User: The target is a DUF2529 domain-containing protein from Shouchella.

Target sequence: MLKIFSTQLFGLIKSINETQEEHLEDAGRLLAQAIIAQGNVYIKGFAEMEAIELAAFTGYESMPGAAPFPKEGTLSGQDRCLLFAPSLNHKGVQAALKACEQAGIAAVVVSSRHASSTASLAPPHLFLDTGVKGGLVPDETGKRIGHPGVIAGLYVYHGLKFVIHDILEEYC

Starting minibinder: SEELKREAKELMRELVAEARAGKATKVALFALGQVFDMAEGSSERRRATPDEAEAAVDDIDRILESEKYQLFMQWLVDFVRESR

Computed backbone of the complex, before any changes:
Amino acid sequence: MLKIFSTQLFGLIKSINETQEEHLEDAGRLLAQAIIAQGNVYIKGFAEMEAIELAAFTGYESMPGAAPFPKEGTLSGQDRCLLFAPSLNHKGVQAALKACEQAGIAAVVVSSRHASSTASLAPPHLFLDTGVKGGLVPDETGKRIGHPGVIAGLYVYHGLKFVIHDILEEYC
Amino acid sequence: SEELKREAKELMRELVAEARAGKATKVALFALGQVFDMAEGSSERRRATPDEAEAAVDDIDRILESEKYQLFMQWLVDFVRESR
């Protein structure tokens, strides 16, 4: 099972790299605005994507300007938001986007698209599609296991960090 | 918008002149680098030369045909003005 999972996971990562490069550049530029202007990059992971918050706040390489998405505070015009979810239509994502819109700031959303949805984000918000469709490995019954959502989210997270790193070096 | 195009060209040409004179601030050099990146369509991982920056500034009308680059340019213009 692990060899199949690895092969399928490499295919998923290659697909993200090939299809999301321009979106990674745009999203990283957007988030770097907060860091350069001494605002916050507010990060929220919904459902399984909560695991990404540990990498962002307490991991070996925290993201510059990273802060937990506020429960009750107000967002300022210098802030940007980075939202991770299993799917674009997640209700927590929609609530967070509304808060960003009320503050007049942009968000980056990292998720898969819902299979039955044509939903996209309106400007100024940006979307990074993980391309996750379900588990990567069929079992003996044909059920798919080995859901790659958190791994794909972490891959995109690091892609964003590399773009931000490059922009911050240009600033220095 | 036409207002943003005019403002961005005017401001960024001032920054090119500062860079050519060896008087550009860190903010000015960063801003010119960002305009160069937008003209190329990707991060170049280096600062633009004054010639590259000037060519990119001359291309601002084309750059701002993109709605996303209008957003990034507006932020950049505001950021430069706040630093002065």
């Amino acid at each position: 099972m692990l060899k199949i999972f690895s092969t399928q996971l490499f295919g998923l990562i290659k697909s993200i790299n090939e299809t999301q490069e321009e979106h990674l550049e745009d999203a990283g530029r957007l988030l770097a605005q907060a860091i350069i202007a001494q605002g916050n990059v507010y990060i929220k992971g919904f459902a399984e994507m909560e695991a990404i918050e540990l990498a962002a706040f307490t991991g070996y390489e925290s993201m510059p300007g990273a802060a937990p998405f506020p429960k009750e505070g107000t967002l300022s015009g210098q802030d940007r938001c980075l939202l991770f979810a299993p799917s674009l239509n997640h209700k927590g994502v929609q609530a967070a986007l509304k808060a960003c819109e009320q503050a007049g700031i942009a968000a980056v959303v990292v998720s898969s698209r819902h299979a039955s949805s044509t939903a996209s984000l309106a400007p100024p918000h940006l979307f990074l599609d993980t391309g996750v469709k379900g588990g990567l490995v069929p079992d003996e019954t044909g059920k798919r296991i080995g859901h790659p959502g958190v791994i794909a989210g972490l891959y995109v997270y690091h892609g964003l960090k590399f773009v931000i790193h490059d922009i911050l070096e240009e600033y220095c | 918008s036409e207002e943003l195009k005019r403002e961005a060209k005017e401001l960024m040409r001032e920054l090119v002149a500062e860079a050519r004179a060896g008087k550009a601030t860190k903010v000015a050099l960063f801003a010119l680098g960002q305009v160069f990146d937008m003209a190329e369509g990707s991060s170049e991982r280096r600062r633009a030369t004054p010639d590259e920056a000037e060519a990119a500034v001359d291309d601002i009308d084309r750059i701002l045909e993109s709605e996303k680059y209008q957003l990034f340019m507006q932020w950049l213009v505001d950021f430069v003005r706040e630093s002065r």

All structures and binding effects here are computed predictions, not experimental measurements.

What happens with asparagine in place of the binder's Arg47?

Advisor: The mutant underperforms the starting design in silico. Arg47 sits in a loop and only grazes the target's Glu170 and Cys172. With asparagine, the binder cannot be placed reliably. Losing a positive charge near Glu170 may matter, though such light contacts explain little. The start remains the working design.

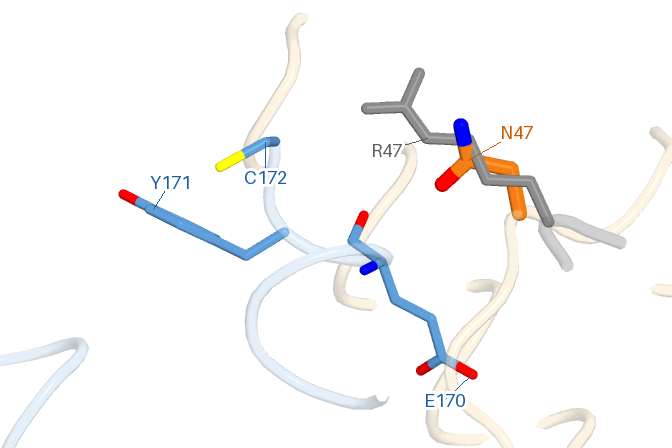
Asparagine (orange) in place of Arg47 (gray), overlaid on the earlier pose, with target residues Glu170, Tyr171 and Cys172 in blue. Here and below, any dashes link polar atoms that lie close in one sampled model; the discussion ignores those that don't recur across predictions.

User: What about arginine in place of Phe72, in the binder's fourth helix?

Advisor: That is predicted to be neutral, so the working design stays. The phenylalanine rests against the target's Asp26, Arg29 and Leu30. Arginine forms a salt bridge with Asp26 but lies against the like-charged Arg29. The binder also shifts, and its Gln34 loses a hydrogen bond to the target's Glu170. The gains and losses may cancel.

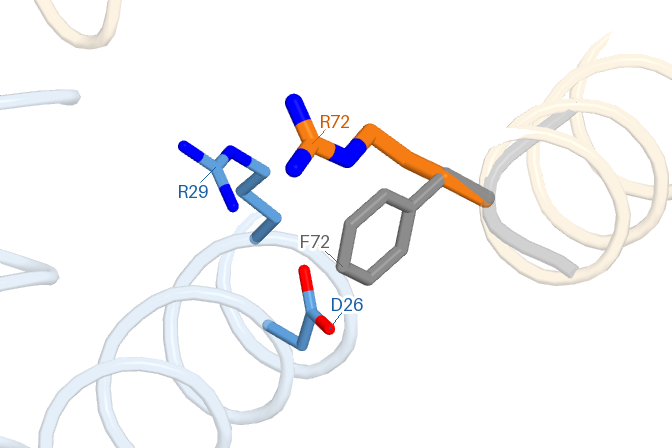
Arginine in place of Phe72 near target Asp26 and Arg29, with the old binder overlaid on the new pose.

User: And isoleucine in place of Phe30, with tyrosine in place of Arg47?

Advisor: This mutant is expected to be a weaker binder and is set aside. Phe30, in the binder's second helix, nestles among the target's Ile36, Ile167, Glu170 and Tyr171. Isoleucine may fill that largely hydrophobic patch less well, but there is no dependable model of the mutant complex, and either change could be responsible.

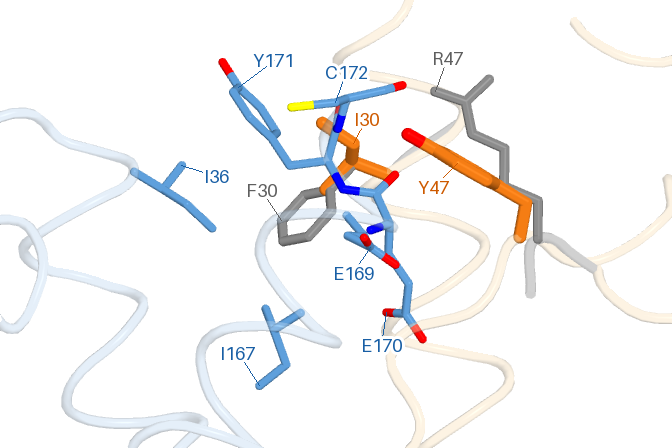
Isoleucine in place of Phe30 and tyrosine in place of Arg47, overlaid on the earlier pose near target Ile36, Ile167, Glu170 and Tyr171.

User: How does isoleucine in place of Arg47 fare?

Advisor: It is predicted to be deleterious, so Arg47 stays. The binder's position becomes uncertain, leaving no new contacts to interpret. Both a polar and a hydrophobic replacement fall short here, which suggests that arginine's charge or reach is useful near the target's Glu170.

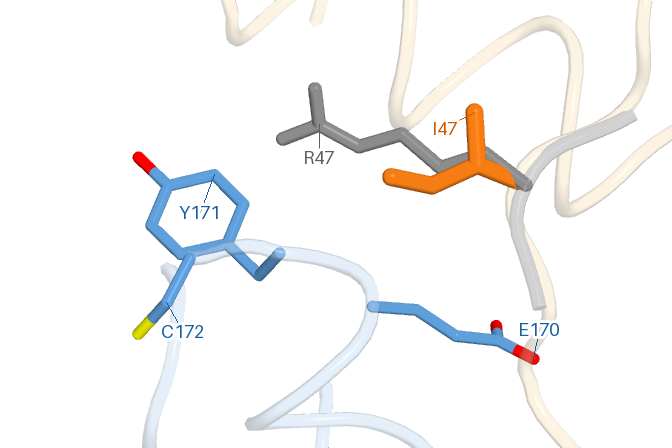
Isoleucine in place of Arg47, overlaid on the earlier pose beside target Glu170, Tyr171 and Cys172.

User: What about asparagine in place of Trp75 and isoleucine in place of Phe79?

Advisor: The pair underperforms in silico and is dropped. On the binder's fourth helix, Trp75 leans on the target's Gln33, while Phe79 meets the target's Ile36 and Tyr171. The mutant has no trustworthy placement. Removing both aromatic side chains plausibly sacrifices buried surface, though their separate contributions are unknown.

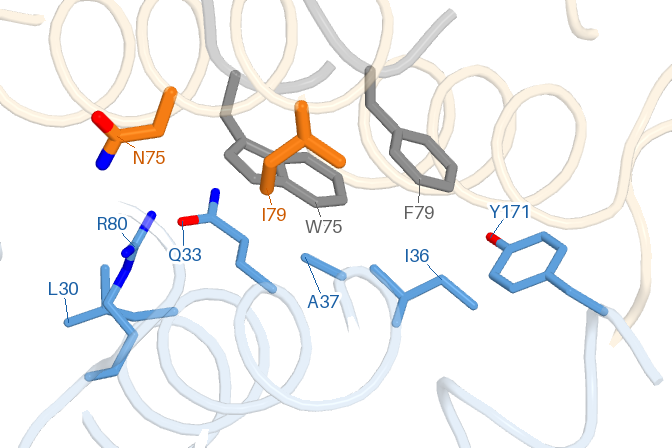
Asparagine in place of Trp75 and isoleucine in place of Phe79, with target Leu30, Gln33, Ile36 and Tyr171.

User: And tryptophan in place of Tyr69?

Advisor: A weaker binder is expected, so the working design is unchanged. Tyr69, on the binder's fourth helix, just brushes the target's Arg29, and the tryptophan mutant yields no reliable complex. The contacts do not explain this result.

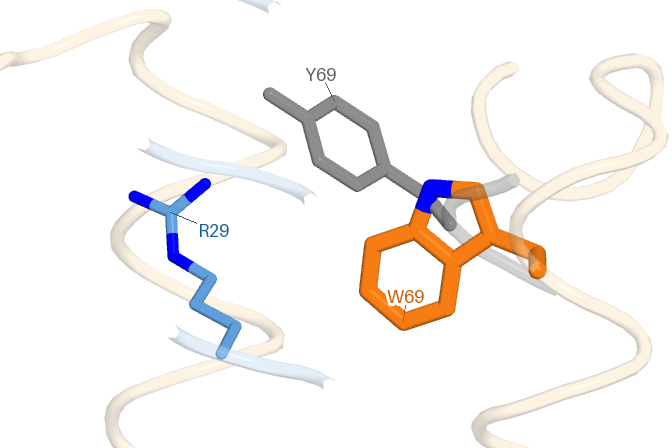
Tryptophan in place of Tyr69, beside target Arg29.

User: What comes of histidine in place of Arg45 together with arginine in place of Lys68?

Advisor: This mutant outperforms the working design by a wide margin in silico and replaces it. In the binder's loop, Arg45 makes a salt bridge with the target's Asp166. Histidine gives that up but stays against Asp166, reaches the target's Ile167 and hydrogen bonds to its Glu25. On the fourth helix, Arg68 keeps lysine's salt bridges to the target's Glu22 and Asp26 and adds packing against Glu22, despite approaching the target's Arg29. The binder's Phe72 meanwhile loses touch with Asp26 and Leu30. A closer fit to this acidic stretch may explain the gain, but neither change can be credited alone.

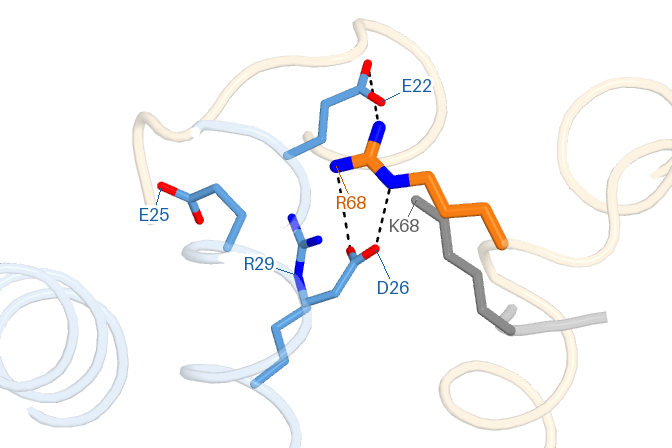
Arginine in place of Lys68, with target Glu22, Glu25, Asp26 and Arg29.

User: How about valine in place of Phe30 and leucine in place of Ser43?

Advisor: Together they are predicted to be strongly deleterious, and neither is kept. The mutant cannot be positioned with confidence. Valine is probably too small to span the target's Ile36, Ile167 and Tyr171, and leucine lacks the hydroxyl of the binder's loop residue Ser43, which hydrogen bonds to the target's Glu25. Either loss could contribute.

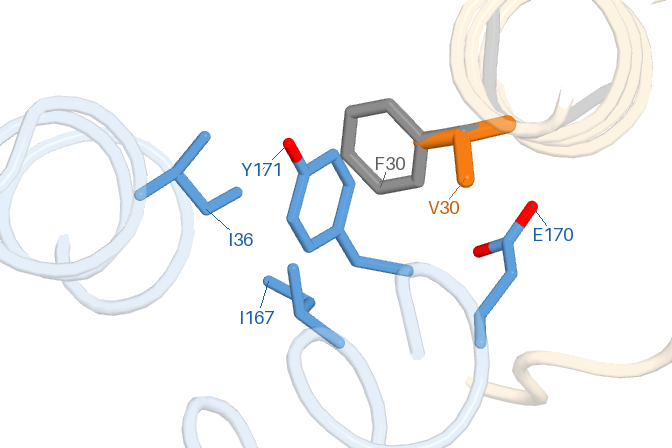
Valine in place of Phe30, overlaid on the earlier pose among target Ile36, Ile167, Glu170 and Tyr171.

User: What about lysine in place of Arg46, combined with arginine in place of Phe72?

Advisor: The combination is predicted to be beneficial and becomes the working design. The binder's loop position 46 only skims the target's Glu170, plus Tyr171 once it is lysine. Phe72 at this stage contacts just the target's Arg29, whereas arginine also lies against Asp26 and forms a salt bridge with it. The binder shifts, bringing its Lys26 from the target's Tyr171 to Ile36, and its Phe30 off the target's Glu170 and onto Gln33. Arg72 alone is predicted to be neutral in the starting design, so the gain may depend on Lys46 or on the carried His45 and Arg68.

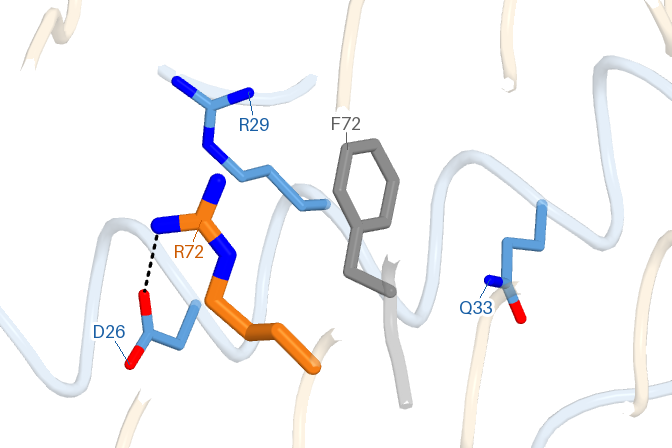
Arginine in place of Phe72, with target Asp26, Arg29 and Gln33.

User: And threonine in place of Ser43?

Advisor: This mutant is expected to be a stronger binder, and the change is carried forward. Serine hydrogen bonds to the target's Glu25, while threonine rests against that residue instead. Its extra methyl group may provide a snugger fit that is worth more than the hydrogen bond.

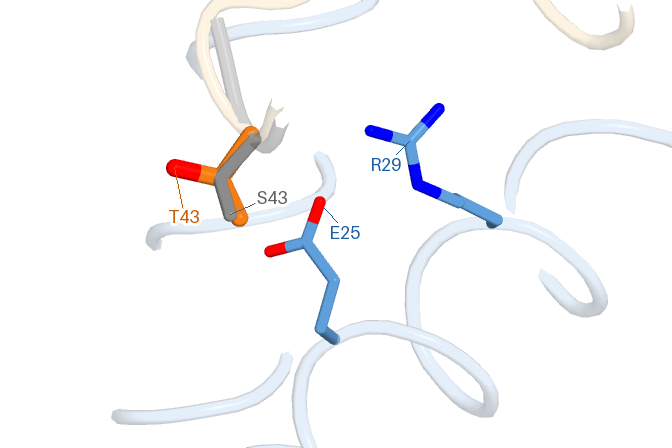
Threonine in place of Ser43, near target Glu25 and Arg29.

User: What does valine in place of Glu82 do?

Advisor: It outperforms the working design in silico and is kept. Near the end of the binder's fourth helix, Glu82 touches Gly77 in a target loop. Valine touches both Gly77 and the neighboring Gln78. A compact nonpolar side chain may suit this uncharged spot because, unlike a carboxylate, it costs little to remove from water.

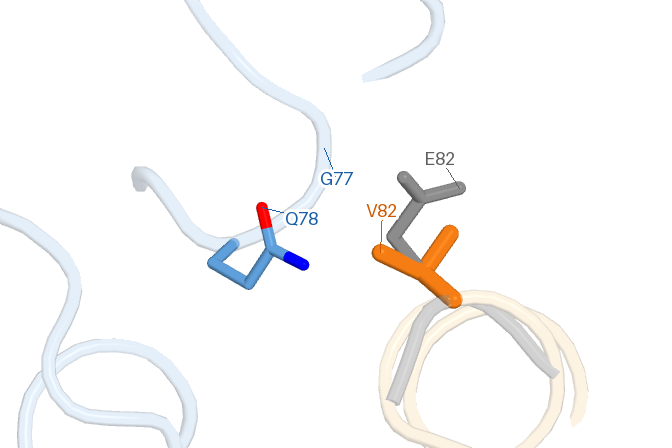
Valine in place of Glu82, with target Gly77 and Gln78.

User: How about tyrosine in place of Phe30 and leucine in place of Trp75?

Advisor: A much weaker binder is expected, so both changes are discarded. Tyrosine keeps contact with the target's Ile36, Ile167 and Tyr171 and adds a hydrogen bond to the backbone of its Arg29. In the working design, Trp75 now lies across the target's Asp26, Leu30 and Leu126, with hydrogen bonds to Gln33 and the backbone of Pro124. Leucine reaches only Pro124. The binder's Gln34 and Asp37 also lose their hydrogen bond and salt bridge to Arg29. Losing the broad indole ring is a plausible cause, but tyrosine may share the blame.

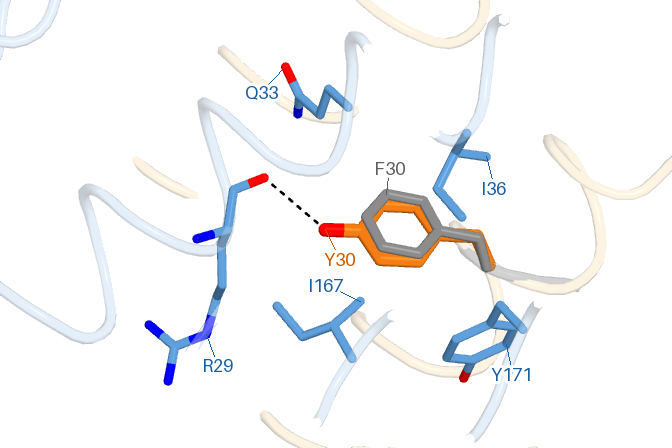
Tyrosine in place of Phe30, among target Arg29, Gln33, Ile36, Ile167 and Tyr171.

User: What happens with glutamate in place of Arg72?

Advisor: The change is predicted to be highly deleterious, and Arg72 stays. Arginine's salt bridge with the target's Asp26 gives way to two negative charges side by side. Although the target's Arg29 is nearby and might seem to invite an acid, Asp26 appears to set the charge preference here.

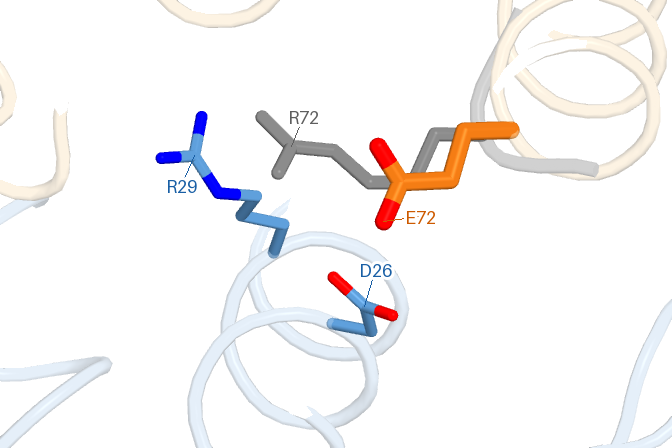
Glutamate in place of Arg72, beside target Asp26 and Arg29.

User: And arginine in place of Leu71, with leucine in place of Phe79?

Advisor: This mutant underperforms severely in silico and is not kept. Leu71, on the binder's fourth helix, sits against the target's Pro123 and Pro124. Arginine leaves them for salt bridges with the target's Glu22 and Asp26. Phe79 covers the target's Gln33, Ile36 and Ala37, and leucine misses Ala37. The binder also shifts, pulling its Lys26 and Phe30 off Ile36. The new salt bridges apparently cannot repay the lost packing, though the two changes are not separated.

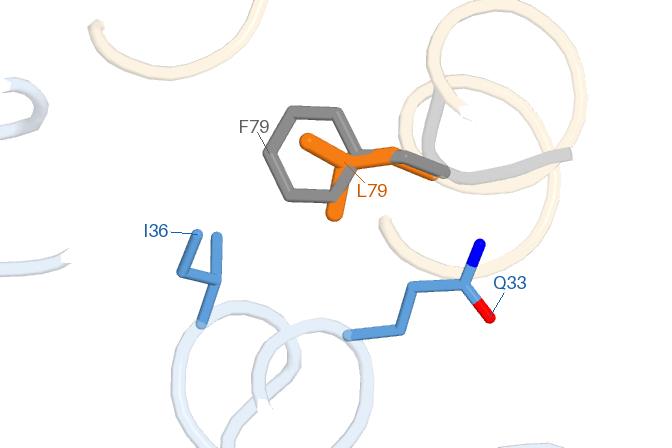
Leucine in place of Phe79 near target Gln33 and Ile36, with the old binder overlaid on the new pose.

User: What about methionine in place of Phe30 and glutamate in place of Arg47?

Advisor: The mutant is expected to be a far weaker binder, so the working design stands. In that design, Phe30 meets the target's Gln33, Ile36, Ile167 and Tyr171, and Arg47 now lies along the target's Glu170 and Tyr171, hydrogen bonding to Glu170. No reliable arrangement emerges for the mutant. Flexible methionine may be a poor substitute for the ring, and glutamate may be repelled by Glu170.

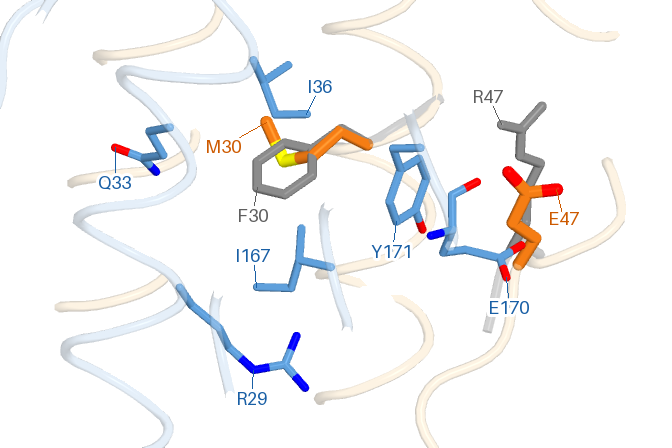
Methionine in place of Phe30 and glutamate in place of Arg47, overlaid on the earlier pose near target Gln33, Ile36, Ile167, Glu170 and Tyr171.

User: Which design is best overall, and what does this target want from a binder?

Advisor: The best design carries Thr43, His45, Lys46, Arg68, Arg72 and Val82. It far outperforms the start in silico, and its interface is predicted with confidence.

Its sequence is: SEELKREAKELMRELVAEARAGKATKVALFALGQVFDMAEGSTEHKRATPDEAEAAVDDIDRILESERYQLRMQWLVDFVRVSR

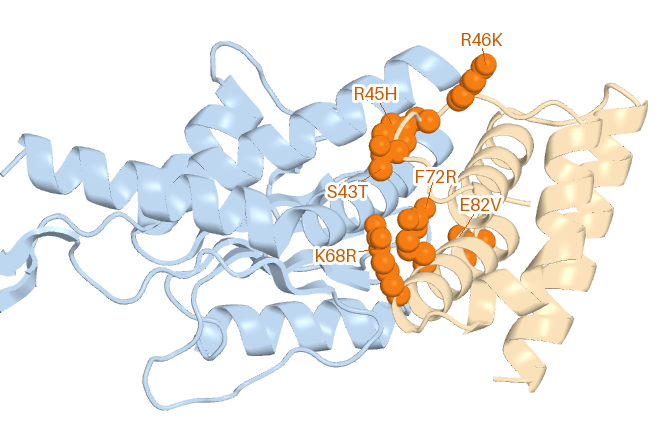
The whole final complex, with the target in pale blue, the binder in pale orange and the side chains that differ from the start as orange spheres.

The predictions favor a hydrophobic center built on large aromatic side chains. The binder's Phe30 covers the target's Ile36, Ile167 and Tyr171, its Trp75 spans the target's Leu30 and Leu126, and its Phe79 meets the target's Gln33, Ile36 and Ala37. Smaller nonpolar residues suit the target's loops, with binder Leu71 against Pro123 and Pro124, and binder Val82 against Gly77 and Gln78.

Around that center, they favor positive or polar partners for the target's acids: binder Arg68 and Arg72 at the Glu22 and Asp26 patch, binder Thr43 and His45 at Glu25, and binder Arg47 at Glu170. The binder's Gln34 and Asp37 engage the target's Arg29.

They disfavor an acid at binder position 72, replacing Arg47, and tryptophan at position 69. Every mutant that replaces the binder's Phe30, Leu71, Trp75 or Phe79 also underperforms in silico, so these look worth preserving, although that evidence comes only from paired changes.